# Substitutions in an antibody Fv designed against a CesT family chaperone

The target was a CesT family type III secretion system chaperone from an unclassified Hydrogenophaga.

Target sequence: MRYAALMHKLFEQTQLDNCQGTARTPHFEVDGTIVGLIPKGDSGLVMYVDLGHQPGNEIQLLEYNARANDEVSGCFVVVPNSGKVAYRFDVPLDALERTPSLPAWLQARVNQARTALASA

Starting Fv, numbered sequentially along each chain: VH: QVQLQESGPGLVKPSETLSLTCAVSGYSISDMREWGWIRQPPGKGLEWIGSINSYGYTYYNPSLKSRVTISVDTSKNQFSLKLSSVTAADTAVYYCAGIGVLPWYEENWGQGTLVTVSS VL: QSVLTQPPSVSAAPGQKVTISCSGSSSNIGSNYVSWYQQLPGTAPKKLIYDTSNRPSGIPDRFSGSKSGTSATLGITGLQTGDEADYYCGTWDNSDNDVFGGGTKLEIK

Here is the predicted structure of the unmutated complex.
Amino acid sequence: MRYAALMHKLFEQTQLDNCQGTARTPHFEVDGTIVGLIPKGDSGLVMYVDLGHQPGNEIQLLEYNARANDEVSGCFVVVPNSGKVAYRFDVPLDALERTPSLPAWLQARVNQARTALASA
Amino acid sequence: QVQLQESGPGLVKPSETLSLTCAVSGYSISDMREWGWIRQPPGKGLEWIGSINSYGYTYYNPSLKSRVTISVDTSKNQFSLKLSSVTAADTAVYYCAGIGVLPWYEENWGQGTLVTVSS
Amino acid sequence: QSVLTQPPSVSAAPGQKVTISCSGSSSNIGSNYVSWYQQLPGTAPKKLIYDTSNRPSGIPDRFSGSKSGTSATLGITGLQTGDEADYYCGTWDNSDNDVFGGGTKLEIK
Repeated sequence: MRYAALMHKLFEQTQLDNCQGTARTPHFEVDGTIVGLIPKGDSGLVMYVDLGHQPGNEIQLLEYNARANDEVSGCFVVVPNSGKVAYRFDVPLDALERTPSLPAWLQARVNQARTALASA
Repeated sequence: QVQLQESGPGLVKPSETLSLTCAVSGYSISDMREWGWIRQPPGKGLEWIGSINSYGYTYYNPSLKSRVTISVDTSKNQFSLKLSSVTAADTAVYYCAGIGVLPWYEENWGQGTLVTVSS
Repeated sequence: QSVLTQPPSVSAAPGQKVTISCSGSSSNIGSNYVSWYQQLPGTAPKKLIYDTSNRPSGIPDRFSGSKSGTSATLGITGLQTGDEADYYCGTWDNSDNDVFGGGTKLEIK
């Protein structure tokens, strides 16, 4: 319920042409990067930012995970059986419900993932 | 490499509970996938039953919701379907599927198992 | 009663092309990604198209998908006898339900 309402709000605010306000696990582009949102229980979600293949960098990404201290906590993960890397956020729904601009929040998370990748 | 295999009784009596298990191999059931059940009455089209994601969030077809339970057993790398109070209308081939939550994940289906509801 | 409407059958000769339509509403196709599935006789369905127009790995580019408004289309070019199958469109609606078309039988003659 809360997840579905939040997704509806997101799609209204973003005006996305090819991704609409279903409660299912939607994925869409934010600034040219694929983003996925997955409901977690009744009160949270997991956001994945696609970072593509990052061969030879896995140790450096893990070391960065240990040092990261951003206000919104995220980490690098290796997507099982694909070899792709994503940046994962575990986010409580109430934090997103208080966010006045979900598109701006999503862009900030994509920027955070990109900055983390560049710094690792 | 991901394989899904349905198992369970092929014959169920009316008013009883249809119970199926899907064994997953090649991946952990805790992977970032949605695990679903779909059925197909003989000679007819596909009908979605429901699914469960890797975090336990469930989606059920509203027309079946009062009779459906989908659950995961991580220790056995399996997920299951229970459909209560069955009638002849529940006779179908039942498929389990692993649906990628992100576009680079492949979607995989089991081979299907026929369940007949008959006295 | 399929929520999405497909023609019951289409037919074409080997080497030709065919399109299969899928008609829905603003609350399903008009609002959400469309998938297409191929079901060969006696087998489980196989996804041909995801996110309206993208092909999974291993699906040849002679399969294509698109949508306009509340209608989606699967295109198949260079038809082969092995393409004879039932084809289903699928999407979900704004109430979080997965919905399918009734299926289209493709006959290769």

All structures and binding outcomes were predicted from modeled interfaces rather than measured.

## 1. VH L102V + VH Y105F

In CDR-H3, VH Leu102 rested against target Tyr48, and VH Tyr105 against target Val79. The variant was expected to be a much weaker binder than the starting design, which remained the baseline. The pose shifted, and Phe105 retained its contact while Val102 had no stable partner, possibly because valine was too short.

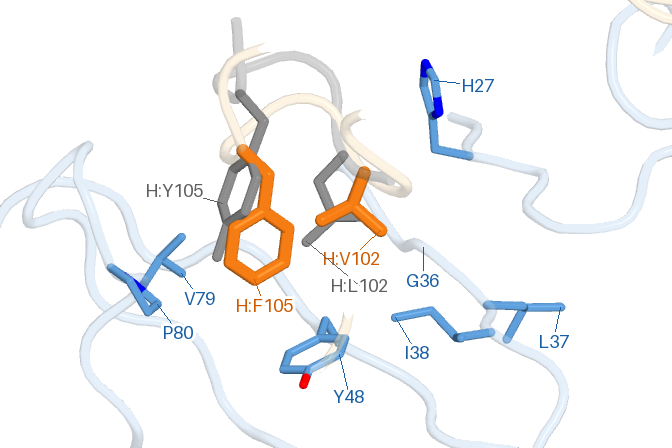
VH L102V + VH Y105F near target Tyr48 and Val79, with old side chains gray, new ones orange and target residues blue. In every panel, a dashed line is a polar contact in that particular model; the text counts only contacts that most of the models share.

## 2. VH I99Q + VL N94S

Neither VH Ile99 (CDR-H3) nor VL Asn94 (CDR-L3) touched the target consistently. Expected to be a stronger binder, this variant became the baseline. Gln99 made no lasting contact, Ser94 only grazed target His8 and Thr22, and VL Tyr33 lost a hydrogen bond to target His27. The contacts did not explain the gain.

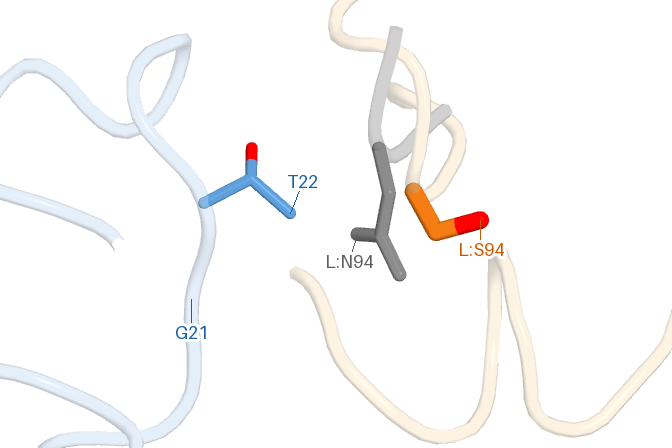
VL N94S near target Gly21 and Thr22.

## 3. VH M32D + VH Y57N

VH Met32 (CDR-H1) lay against target Tyr48 and Val79, and VH Tyr57 (CDR-H2) against target Pro39. The pair was expected to yield a stronger binder and was carried forward. Asp32 hydrogen-bonded to Tyr48 and formed a salt bridge with target Arg88, while Asn57 kept the Pro39 contact and bonded to the target Gly41 backbone. Either substitution may have helped by satisfying polar groups on the target.

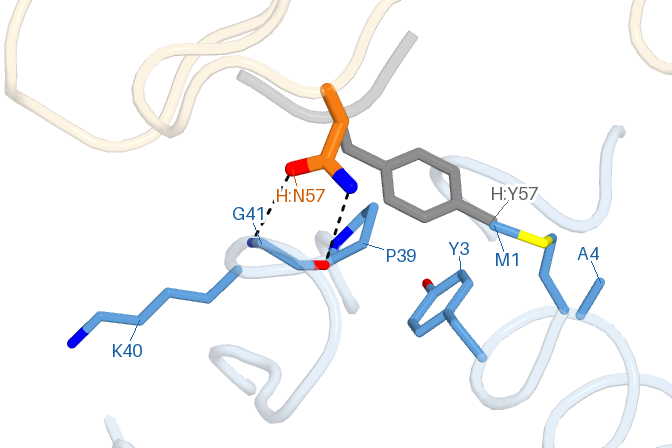
VH Y57N near target Pro39, Lys40 and Gly41.

## 4. VH N57R + VH W104F

VH Asn57 contacted target Pro39 and Gly41, while VH Trp104 (CDR-H3) covered target Asp50, Val79 and Lys84. A much weaker binder was expected, and the baseline stood. Arg57 kept the Gly41 hydrogen bond, but Phe104 disengaged, the pose moved and VH Asp32 lost its salt bridge. The larger indole ring may have anchored the loop.

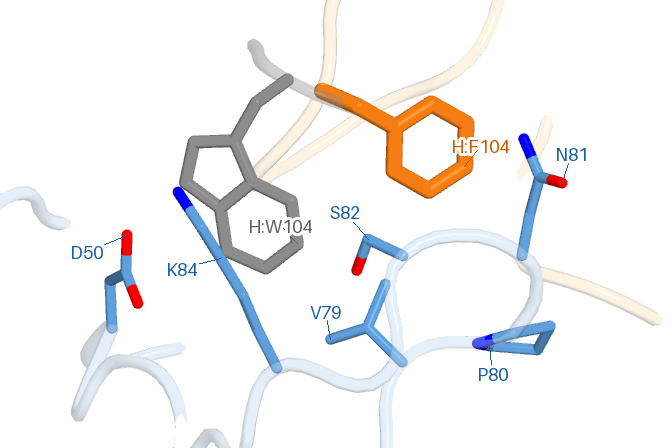
VH W104F near target Asp50, Val79 and Lys84.

## 5. VH Y59F + VL Y33R

VH Tyr59 (CDR-H2) touched target Arg24, and VL Tyr33 (CDR-L1) touched target His27. The variant was expected to be a comparable binder and was not retained. Phe59 still met Arg24, suggesting that the hydroxyl was dispensable. Arg33 hydrogen-bonded to target Asn18 and His27, perhaps offset by VH Trp104 leaving target Val79.

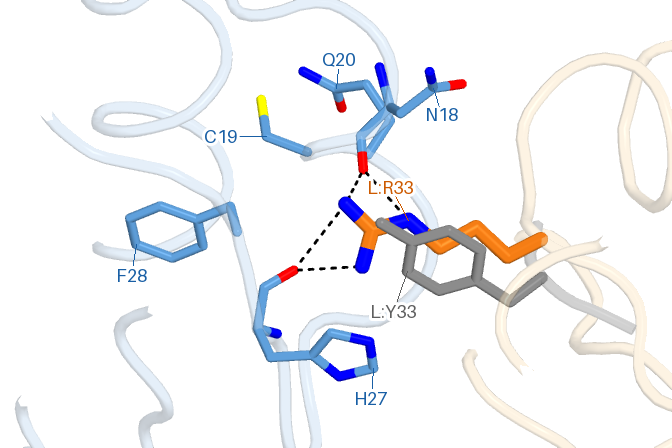
VL Y33R near target Asn18 and His27.

## 6. VH N57W + VH L102F

VH Asn57 bonded to the target Gly41 backbone, and VH Leu102 sat against target Tyr48 and Asp50. This pair was expected to make a far weaker binder and was dropped. No reliable pose emerged, so contacts could not be assigned; either aromatic ring may have been too bulky.

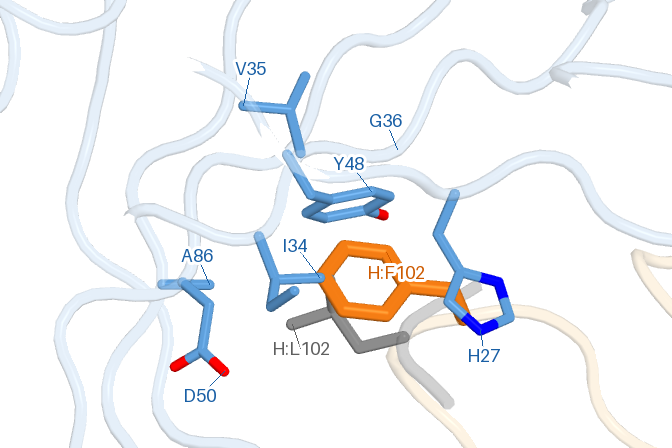
VH L102F near target Tyr48 and Asp50.

## 7. VH P103D + VL Y33Q

VH Pro103 (CDR-H3) contacted target His27 and Ile34, sharing His27 with VL Tyr33. Expected binding was about the same, leaving the baseline in place. In a shifted pose, Asp103 hydrogen-bonded to target Ser82, Gln33 met target Gln20, and VH Trp104 traded target Val79 for His27. The new contacts plausibly compensated for those lost.

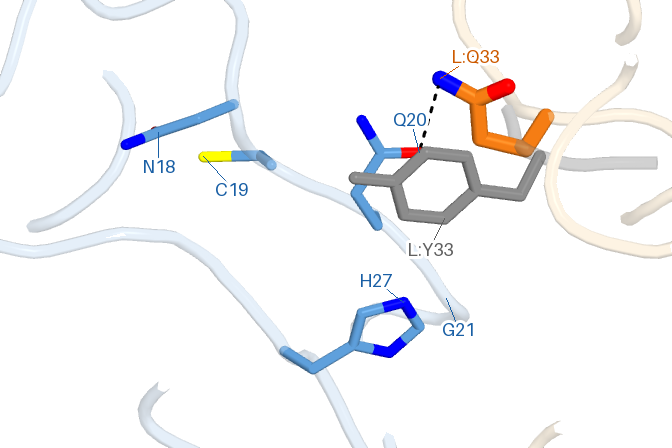
VL Y33Q near target Gln20 and His27.

## 8. VH R33V + VH S51Y

VH Arg33 (CDR-H1) and VH Ser51 (CDR-H2) only brushed target Ile38 and Arg24, respectively. A binder of similar strength was expected, and neither substitution was kept. Val33 had no stable partner, whereas Tyr51 reached Arg24. That and other gains may have been balanced by lost contacts with target Val79 and His27.

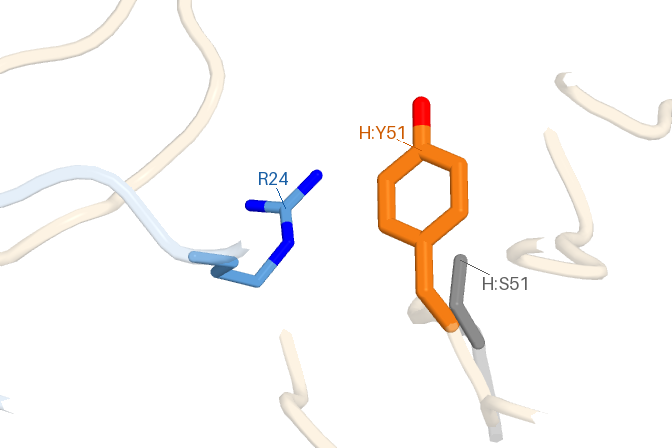
VH S51Y beside target Arg24.

## 9. VH D32M + VH E106F

VH Asp32 engaged target Tyr48 and Arg88, while VH Glu106 (CDR-H3) scarcely reached target Asn81. The variant, expected to be a much weaker binder, was discarded. Met32 lay against target Tyr48 and Val79 without the hydrogen bond or salt bridge, and Phe106 made no lasting contact. Losing those polar bonds was a likely cause, although Phe106 could have contributed.

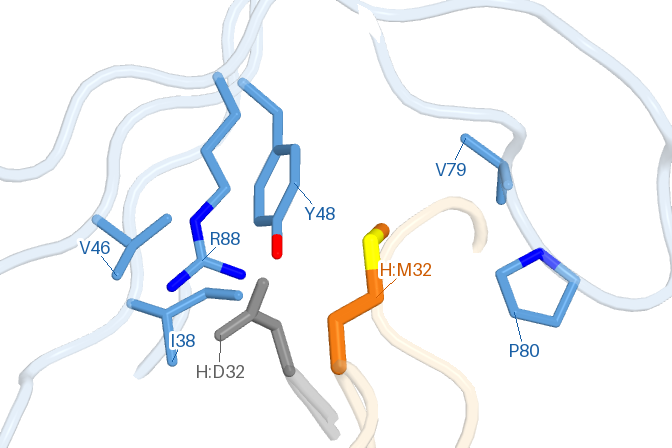
VH D32M near target Tyr48, Val79 and Arg88.

## 10. VH N57T + VL G30S

VH Asn57 contacted target Pro39 and Gly41; VL Gly30 (CDR-L1) had no regular target partner. The baseline held, as the variant was expected to be a weaker binder. Ser30 added no contact, and Thr57 merely skimmed Gly41, probably being too short to keep the backbone hydrogen bond.

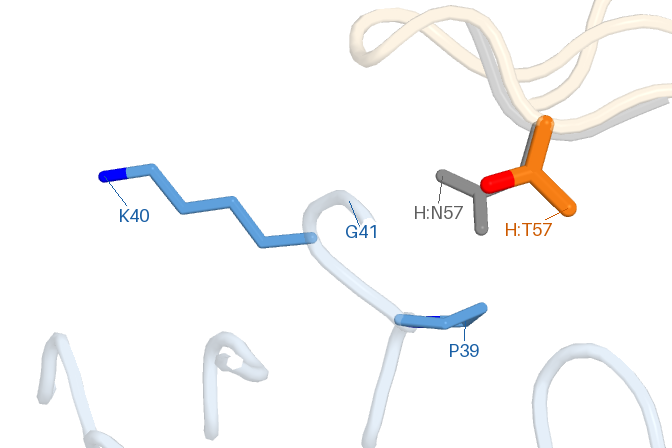
VH N57T near target Pro39 and Gly41.

## 11. VH E34Y + VH L102I

VH Glu34 (CDR-H1) formed a salt bridge with target Arg24, and VH Leu102 touched target Tyr48 and Asp50. The variant was expected to bind about equally well and was not adopted. Ile102 preserved both contacts, consistent with its leucine-like size. Tyr34 exchanged the salt bridge for contact with target Ile38, and new VL hydrogen bonds to target Gln20 and Thr22 may have compensated.

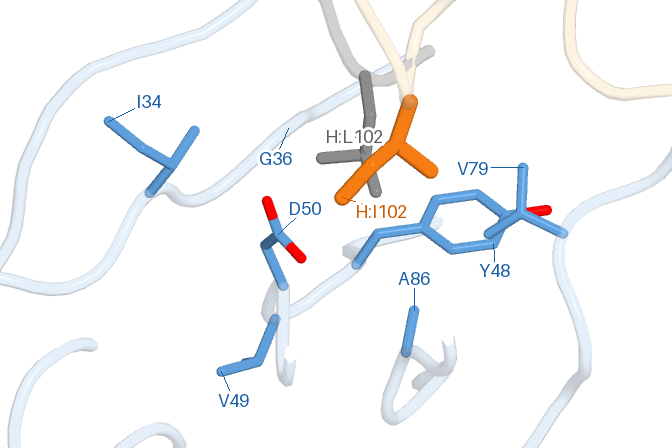
VH L102I near target Tyr48 and Asp50.

## 12. VH Y55N + VL D96K

VH Tyr55 (CDR-H2) lay against target Lys40 and Val46 and hydrogen-bonded to target Arg88. VL Asp96 (CDR-L3) engaged target Thr22, Ala23 and Arg24. Replacing both was expected to give a much weaker binder, so the baseline stayed. The complex could not be modeled with confidence. Loss of the aromatic ring and a positive charge near Arg24 were both plausible causes.

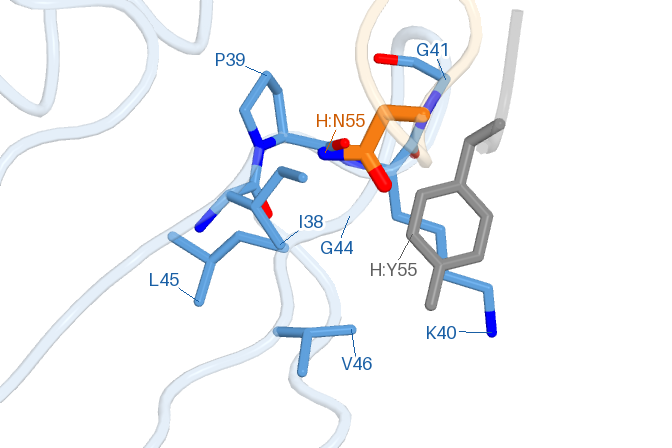
VH Y55N overlaid on the baseline pose, near target Ile38, Lys40 and Val46.

## 13. VH N53W + VH V101S

VH Asn53 (CDR-H2) touched target Ile38 and bonded to the target Pro39 backbone; VH Val101 (CDR-H3) contacted target Gly36, Leu37, Ile38 and Tyr48. A weaker binder was expected, and the pair was set aside. Trp53 met Ile38 and Pro39 without the hydrogen bond, while Ser101 bonded only to target His27, through its own backbone. This probably failed to replace the lost bond and nonpolar packing.

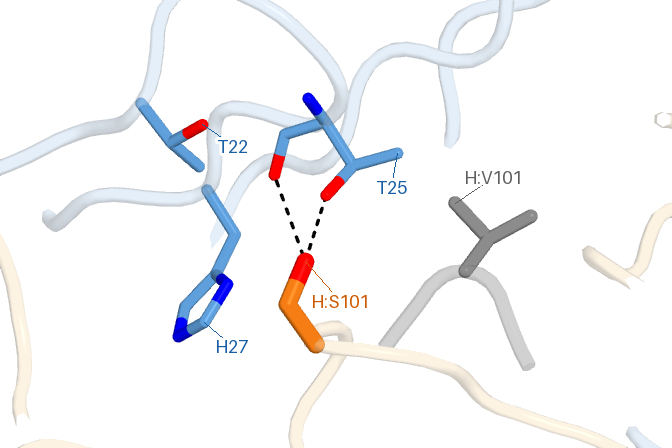
VH V101S near target Thr22, Thr25 and His27, with the baseline overlaid on the variant's pose.

## 14. VH Y55L + VH Y59F

VH Tyr55 contacted target Lys40, Val46 and Arg88, and VH Tyr59 leaned on target Arg24. The variant was expected to be a far weaker binder and was not kept. Its pose was uncertain. Because Y59F had been tolerated in variant 5, suspicion fell on Leu55, which lacked both ring and hydroxyl.

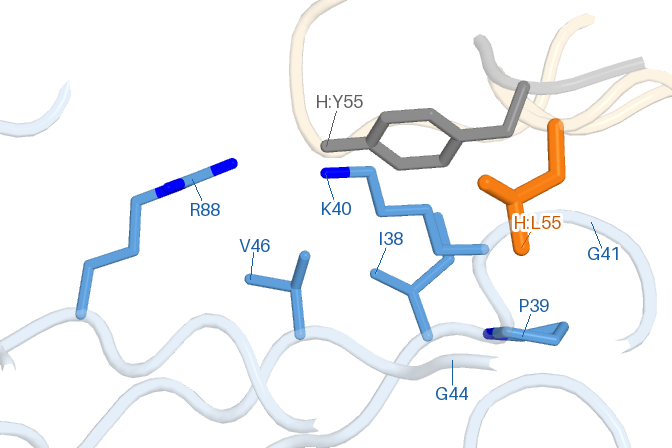
VH Y55L overlaid on the baseline pose, near target Lys40, Val46 and Arg88.

## 15. VH Y55V + VL Y33R

VH Tyr55 spanned target Lys40, Val46 and Arg88, while VL Tyr33 touched target His27. With a much weaker binder expected, the baseline was unchanged. No dependable pose was obtained. Y33R had also been tolerated in variant 5, making the loss of Tyr55 the likelier cause.

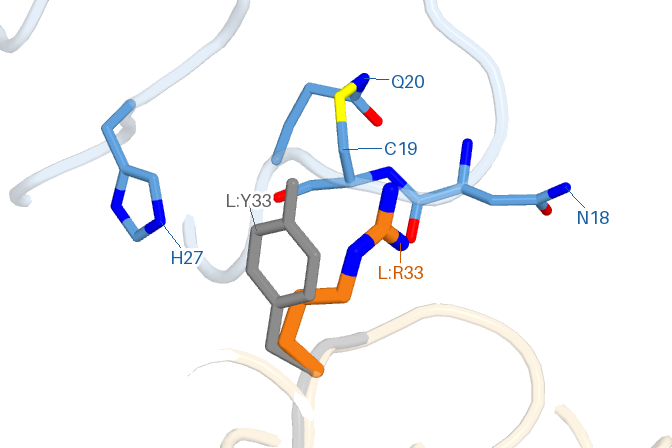
VL Y33R overlaid on the baseline pose, near target Asn18 and His27.

## 16. VH Y27I + VL W92E

VH Tyr27 (CDR-H1) rested on target Pro80, and VL Trp92 (CDR-L3) on target Thr22. The variant was expected to be a stronger binder and became the baseline. Ile27 kept its contact, while Glu92 met target Ala23 and Arg24, forming a salt bridge with the arginine and a hydrogen bond to its backbone. VH Trp104 also reached target Ala86, and VL Asn32 bonded to Thr22. Charge pairing was a plausible reason, though neither substitution was tested alone.

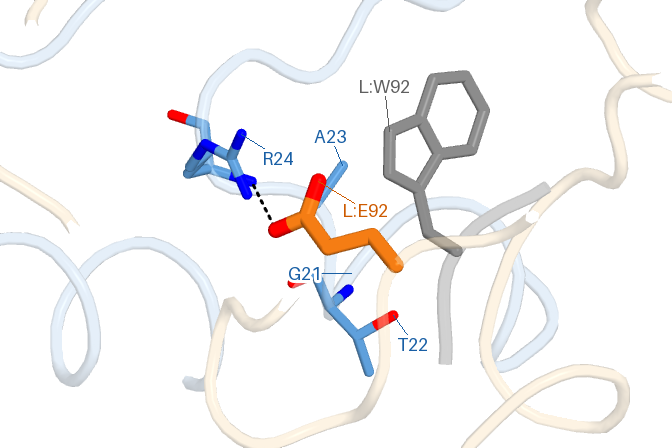
VL W92E near target Thr22, Ala23 and Arg24.

## 17. VH D31P + VH E106D

VH Asp31 (CDR-H1) and VH Glu106 made marginal contact with target Pro80 and Asn81, respectively. An equivalent binder was expected, and the baseline was retained. Neither new residue touched the target consistently, and nearby packing was both gained and lost, suggesting that the original contacts mattered little.

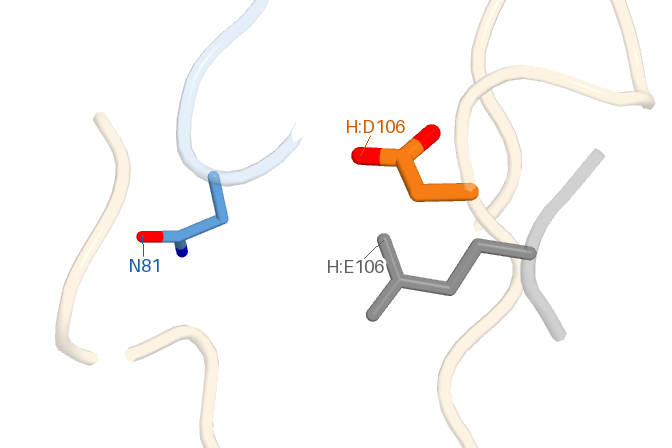
VH E106D near target Asn81.

## Final design and target preferences

Variant 16 was the best design, carrying VH Y27I + M32D + Y57N + I99Q and VL W92E + N94S. Its interface was modeled with confidence, and it was expected to be a much stronger binder than the starting Fv.

Final sequence: VH: QVQLQESGPGLVKPSETLSLTCAVSGISISDDREWGWIRQPPGKGLEWIGSINSYGNTYYNPSLKSRVTISVDTSKNQFSLKLSSVTAADTAVYYCAGQGVLPWYEENWGQGTLVTVSS VL: QSVLTQPPSVSAAPGQKVTISCSGSSSNIGSNYVSWYQQLPGTAPKKLIYDTSNRPSGIPDRFSGSKSGTSATLGITGLQTGDEADYYCGTEDSSDNDVFGGGTKLEIK

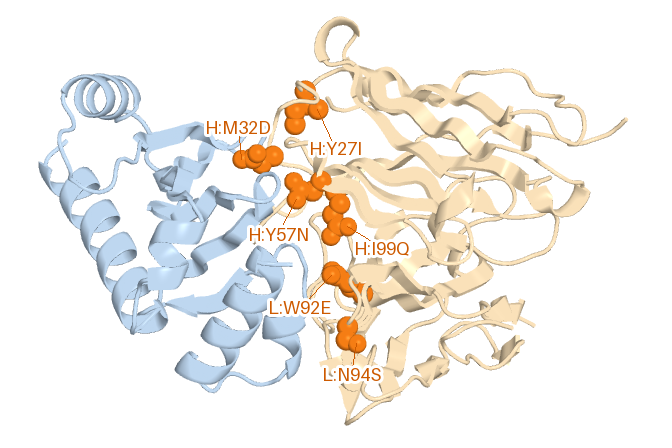
The final complex, with the target pale blue, the binder pale orange and side chains differing from the start as orange spheres.

Because substitutions came in pairs, preferences at single positions remained inferences. The predictions favored acidic side chains facing the target's arginines: VH Asp32 at Arg88, and VL Glu92, VL Asp96, VL Asp98 and the more replaceable VH Glu34 around Arg24. They also favored asparagines at VH 53 and 57, bonding to the target backbone at Pro39 and Gly41.

For packing, the models preferred tyrosine at VH 55 against target Ile38, Lys40 and Val46, and tryptophan at VH 104 across target Tyr48, Asp50, Val79, Lys84 and Ala86. Valine at VH 101 and leucine or isoleucine at VH 102 suited target Ile38 and Tyr48. VH 59, VH 103 and VL 33 tolerated the changes tried.

The predictions disfavored variants that replaced VH Tyr55, Asp32, Val101 or either asparagine, shrank VH Trp104, put valine or phenylalanine at VH 102, or placed lysine at VL 96 beside target Arg24.